Student: The target is a bacterial winged helix-turn-helix domain-containing protein, possibly just one domain of it, and the binder is a nanobody.

Target: MSYAEFKSAIQHHLRKNRQGATWVELREALALPYDRACPEWTRRLEEEIGLVRRKGSGRALVWVLSSSSAAPSRAPQT

Starting binder: QVQLVESGGGLVQAGGSLRLSCAASGSVSDILTMGWYRQAPGKQREVVATSVVGLFTMYADSVKGRFTISRDNDKNTVDLQMNNLKPEDTADYYCRAYDTNIDRPNRLYWGQGTQVTVSS

Structure prediction before any mutation:
């Protein structure tokens, strides 16, 4: 698949799942054939769509879309 | 609950064609991904073709150019047109769907399967 297709699919799913998803959950939802996310594509998503990967309740990082590039909100600590 | 129902399997000679159909029914909400998987005797289940709504399709290398997935998002159906069938395509074929609605505790669904047998 192309980067553009990958970006669109990740963005589409995470916009509907604001709580986020792990890489394994993203593979399941999108039927992706990749064992792991490409580091270059992951970095591009961070720059282009505001992807953030953060600690959740489990061991795997949770992929989430941050709010738009607007100034930081005081709410992020909650 | 979502239920997936496959149809269209059967016996066909090598070089022949079959069309598989799958319909999602029940409390269907927002089906993101629909696709076809297969499992031959003694093998692991493998992806054949998948469709992510409005975004992309993917095919296993072994079926590219021979199989075509098509999807009707209004009816929540996915079809697999299988042309130039080979004996190695013999397997149980399963429909798979993913509902992206976060209100669902179980979002991944499988059909019961339909047998395809390709004779030489």
């Amino acid at each position: 698949m192309s980067y553009a297709e990958f970006k669109s699919a990740i963005q589409h799913h995470l916009r509907k799942n604001r709580q986020g998803a792990t890489w394994v959950e993203l593979r399941e939802a999108l039927a992706l054939p990749y064992d792991r996310a490409c580091p270059e594509w992951t970095r591009r998503l961070e720059e282009e769509i505001g992807l953030v990967r953060r600690k959740g309740s489990g061991r795997a990082l949770v992929w989430v879309l941050s709010s738009s590039s607007a100034a930081p909100s005081r709410a992020p600590q909650t | 609950q979502v239920q997936l129902v496959e149809s269209g399997g059967g016996l066909v000679q090598a070089g022949g064609s079959l069309r598989l159909s799958c319909a999602a029914s029940g409390s269907v909400s927002d089906i993101l991904t629909m696709g076809w998987y297969r499992q031959a005797p003694g093998k692991q289940r493998e992806v054949v073709a998948t469709s992510v709504v409005g975004l992309f399709t993917m095919y296993a290398d072994s079926v590219k150019g021979r199989f075509t997935i098509s999807r009707d998002n209004d009816k929540n159906t996915v079809d697999l047109q299988m042309n130039n069938l080979k004996p190695e395509d013999t397997a149980d074929y399963y429909c798979r769907a993913y509902d992206t609605n976060i209100d669902r505790p179980n979002r991944l669904y499988w059909g019961q399967g339909t047998q395809v047998t390709v004779s030489s």

Where is the site?

Tutor: It spans the target's helical residues E5, S8, A9, H12, H13, K16, E28, A29 and L30, and loop residues including M1, N17, Q19 and A31. Numbering is sequential along each chain, with no antibody scheme. Structures and outcomes are computed, not measured: binding changes reflect how a prediction model rates each variant's interface.

Student: The first mutation is Y98N, in CDR3, where the tyrosine rests against the target's E28 and A29. What happens?

Tutor: It ranks far lower than the starting design, and the binder cannot be placed reliably. Asparagine probably cannot cover the surface that the broad ring does.

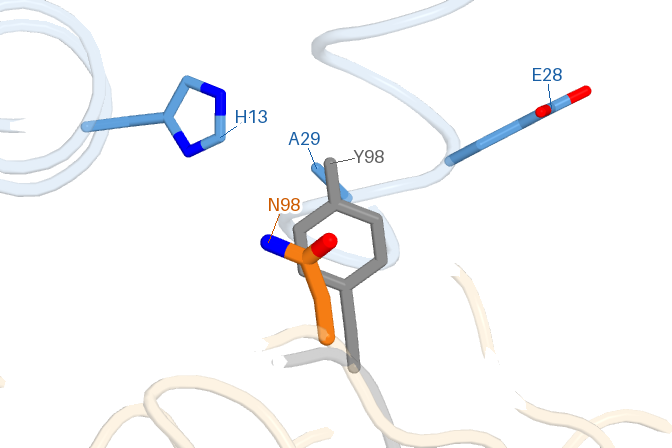
Y98N beside target H13, E28 and A29, with the old side chain gray, the new one orange and target residues blue. These views use one predicted model apiece and draw its polar contacts as dashes; the text goes by what most predictions agree on, which may be fewer bonds.

Student: What about R107I? This CDR3 arginine hydrogen-bonds to the target's N17.

Tutor: The predicted effect is negative, and the binding pose becomes uncertain. A purely hydrophobic side chain may be a poor match for this polar patch.

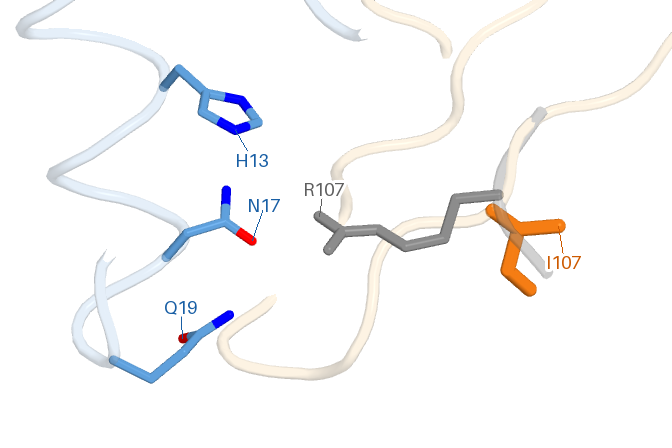
R107I near target H13, N17 and Q19.

Student: And Y98V, replacing the ring over the target's E28 and A29 with valine?

Tutor: That design ranks much lower, with no dependable pose. Hydrophobicity alone seems insufficient without tyrosine's reach and flat face.

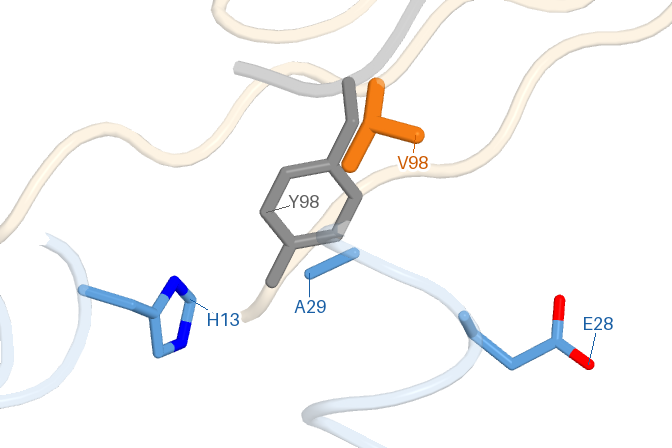
Y98V with target H13, E28 and A29.

Student: In CDR1, D30 forms a salt bridge with the target's K16. How does D30G fare?

Tutor: It ranks lower, and its placement is doubtful. Glycine removes the lysine's charge partner and may also loosen the loop.

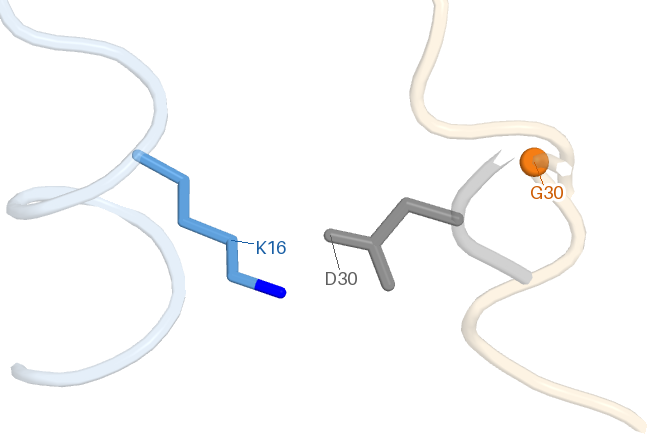
D30G beside target K16.

Student: L55, in CDR2, lies against the target's S8, A9 and H12. What does L55D do?

Tutor: The predicted effect is strongly negative, and no trustworthy pose emerges. Pressing a short, charged side chain onto this helix face likely costs both hydrophobic contact and hydration.

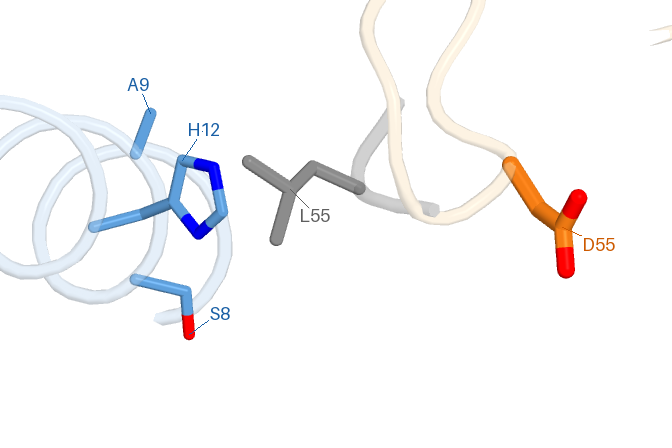
L55D, laid onto the earlier design's pose, with target S8, A9 and H12.

Student: Suppose R107H puts histidine in place of the arginine bonded to the target's N17?

Tutor: The ranking is essentially unchanged, so the starting design remains the incumbent. Histidine makes no lasting contact with the target, which suggests that the hydrogen bond is dispensable.

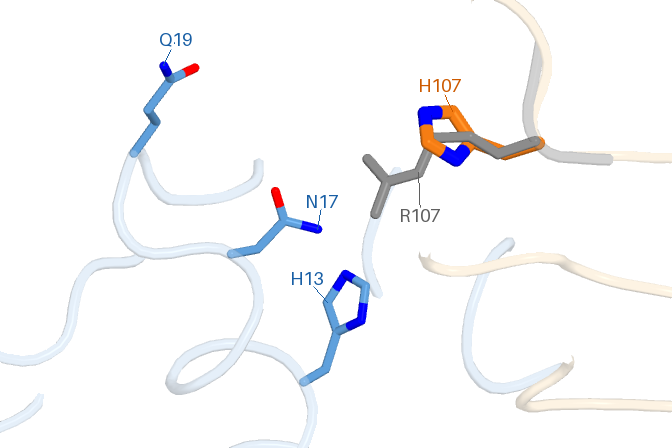
R107H near target H13, N17 and Q19.

Student: The binder's L32, in CDR1, only grazes the target's H12, H13, A29 and L30. What comes of L32F?

Tutor: It ranks higher and becomes the incumbent. Phenylalanine sits against all four and reaches A9 too, although the binder's M58 loses contact with the target's P33. The larger ring probably fills a hollow between the helical segments that leucine leaves partly empty.

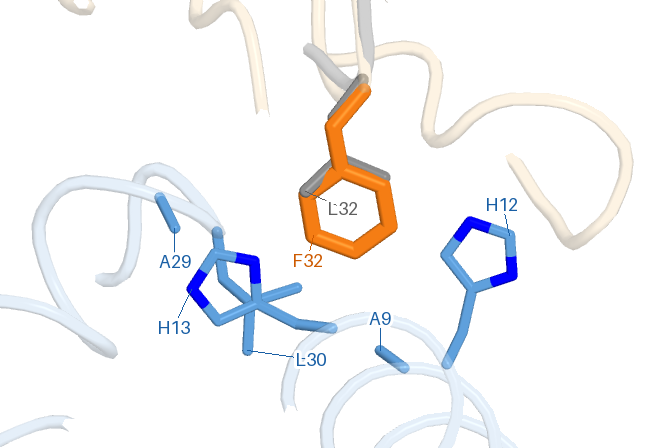
L32F among target A9, H12, H13, A29 and L30.

Student: In this incumbent, CDR3's T100 hydrogen-bonds to the target's H13 and N17, with a backbone bond to N17 as well. How about T100S?

Tutor: The predicted effect is neutral, and threonine stays. Serine only brushes the target's H13, K16 and N17, so the contacts don't explain why the ranking holds.

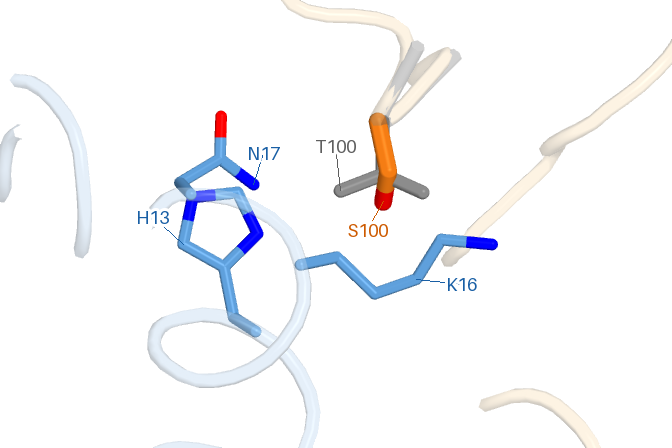
T100S with target H13, K16 and N17.

Student: Y98 now touches the target's H13 as well as E28 and A29. What does Y98T give?

Tutor: A far lower rank and an unresolved pose. Three smaller replacements, polar or hydrophobic, fare similarly, pointing to a need for the large ring.

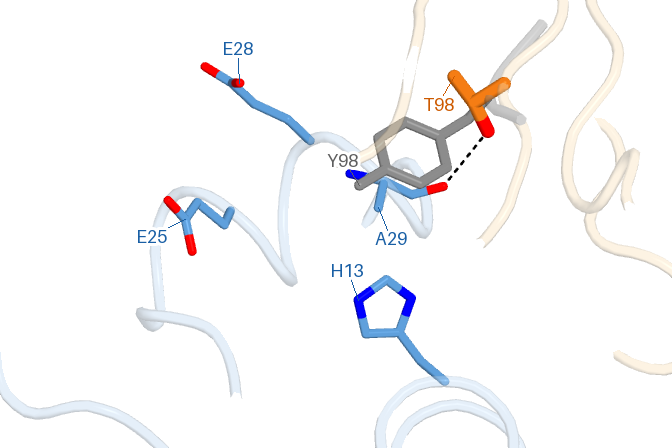
Y98T with target H13, E25, E28 and A29.

Student: And L55V, shortening the leucine that meets the target's S8, A9 and H12?

Tutor: This design ranks lower. Valine touches the target's E5, S8 and A9 but misses H12. Elsewhere, the binder's F32 loses the target's A9, and M58 loses M1. The shorter branch may make the binder settle differently against the helix.

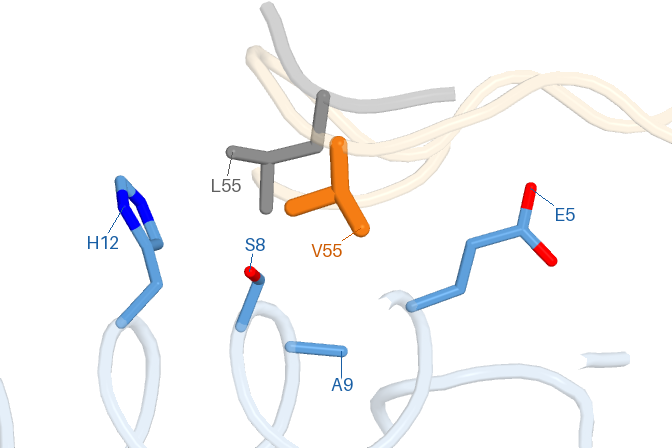
L55V beside target E5, S8, A9 and H12.

Student: What if R107T swaps the arginine that bonds to the target's N17 for threonine?

Tutor: It ranks about level, so the incumbent stands. Threonine has no persistent target contact. The binder's V52 gains the target's L30, while T100 loses its bond to H13 and its backbone bond to N17, and I102 leaves Q19. Taken with histidine and isoleucine, this suggests that polarity matters more here than a particular bond.

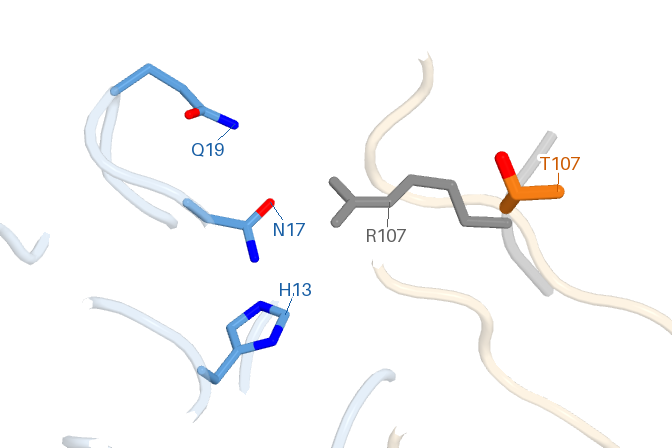
R107T near target H13, N17 and Q19.

Student: R96, in CDR3, hydrogen-bonds to the backbone of the target's E28 and leans on A31. How does R96Y do?

Tutor: The predicted effect is negative, leaving the pose in doubt. A rigid ring probably cannot reach the backbone carbonyl as arginine's long, flexible donor does.

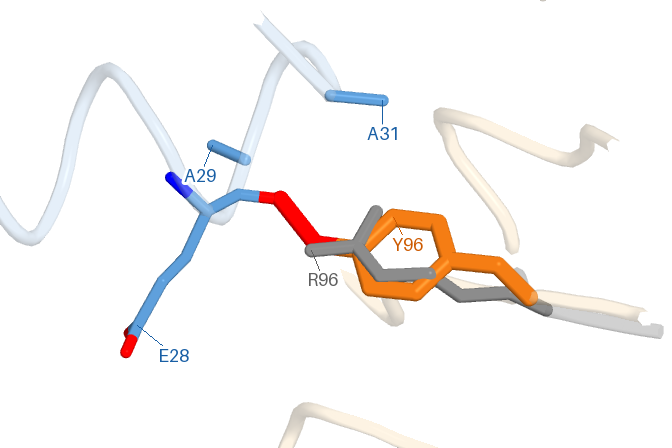
R96Y with target E28, A29 and A31.

Student: And L55Q, with glutamine where leucine covers the target's S8, A9 and H12?

Tutor: It ranks below the incumbent, and glutamine keeps no consistent hold on the target. Length without hydrophobicity seems inadequate, as does valine's hydrophobicity without length.

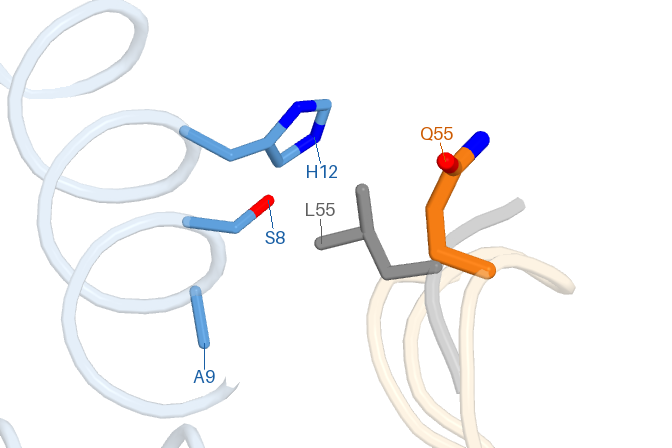
L55Q beside target S8, A9 and H12.

Student: T57, in CDR2, has no regular contact with the target. What does T57S do?

Tutor: The predicted effect is positive, making this the incumbent. Serine also stays clear of the target. The binder's V52 picks up the target's L30, but it does so with R107T too, without benefit, so the contacts leave the gain unexplained.

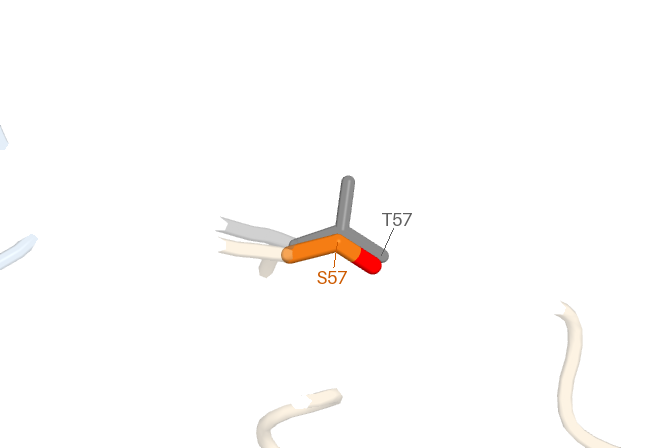
T57S, with no target residue close enough to be drawn.

Student: I102, in CDR3, now rests on the target's N17. What about I102P?

Tutor: It ranks higher and takes over as incumbent. Proline lies against both K16 and N17 of the target. Its compact ring may fit the helix end well while stiffening the binder's loop.

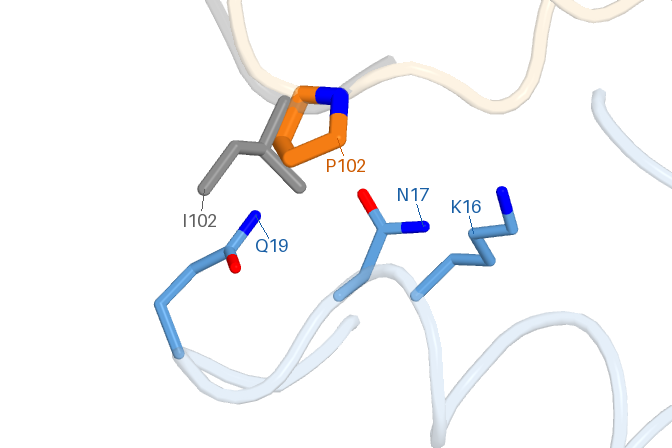
I102P with target K16, N17 and Q19.

Student: And V53P, in CDR2, where valine just skims the target's H12?

Tutor: That ranks lower. The proline's backbone forms a hydrogen bond to H12, but the binder's F32 loses the target's A9, H13 and A29. Proline may reshape CDR2 and shift the binder, sacrificing more packing than one bond repays.

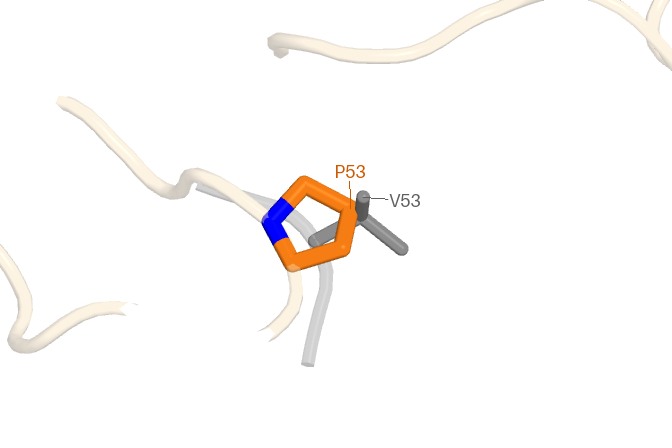
V53P, with the old binder laid onto the new pose and no target residue close enough to be drawn.

Student: Which design is best overall?

Tutor: The one carrying L32F/T57S/I102P. It ranks far higher than the start, though its predicted interface is only moderately confident.

Final binder: QVQLVESGGGLVQAGGSLRLSCAASGSVSDIFTMGWYRQAPGKQREVVATSVVGLFSMYADSVKGRFTISRDNDKNTVDLQMNNLKPEDTADYYCRAYDTNPDRPNRLYWGQGTQVTVSS

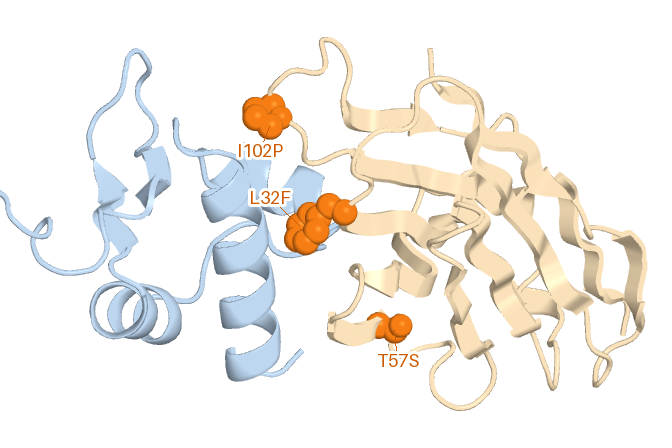
The whole final complex, with the target pale blue, the binder pale orange and side chains that differ from the start as orange spheres.

Student: So what does this target want from a binder?

Tutor: The predictions favor broad rings at the center: binder F32 among the target's A9, H12, H13, A29 and L30, and binder Y98 over H13, E28 and A29. They prefer leucine at binder position 55, against the target's S8 and A9. Around this core, they favor acidic D30 opposite the target's K16, and R96 as a long donor to the backbone of the target's E28.

Proline is preferred at binder position 102, beside the target's K16 and N17, and serine at 57 for unclear reasons. Position 100 accepts threonine or serine, and 107 accepts the polar residues tried.

The predictions disfavor shrinking the binder's Y98, making L55 shorter or polar, and removing the acid at 30. They also count against tyrosine at 96, isoleucine at 107 and proline at 53, where a new hydrogen bond comes with poorer packing of F32.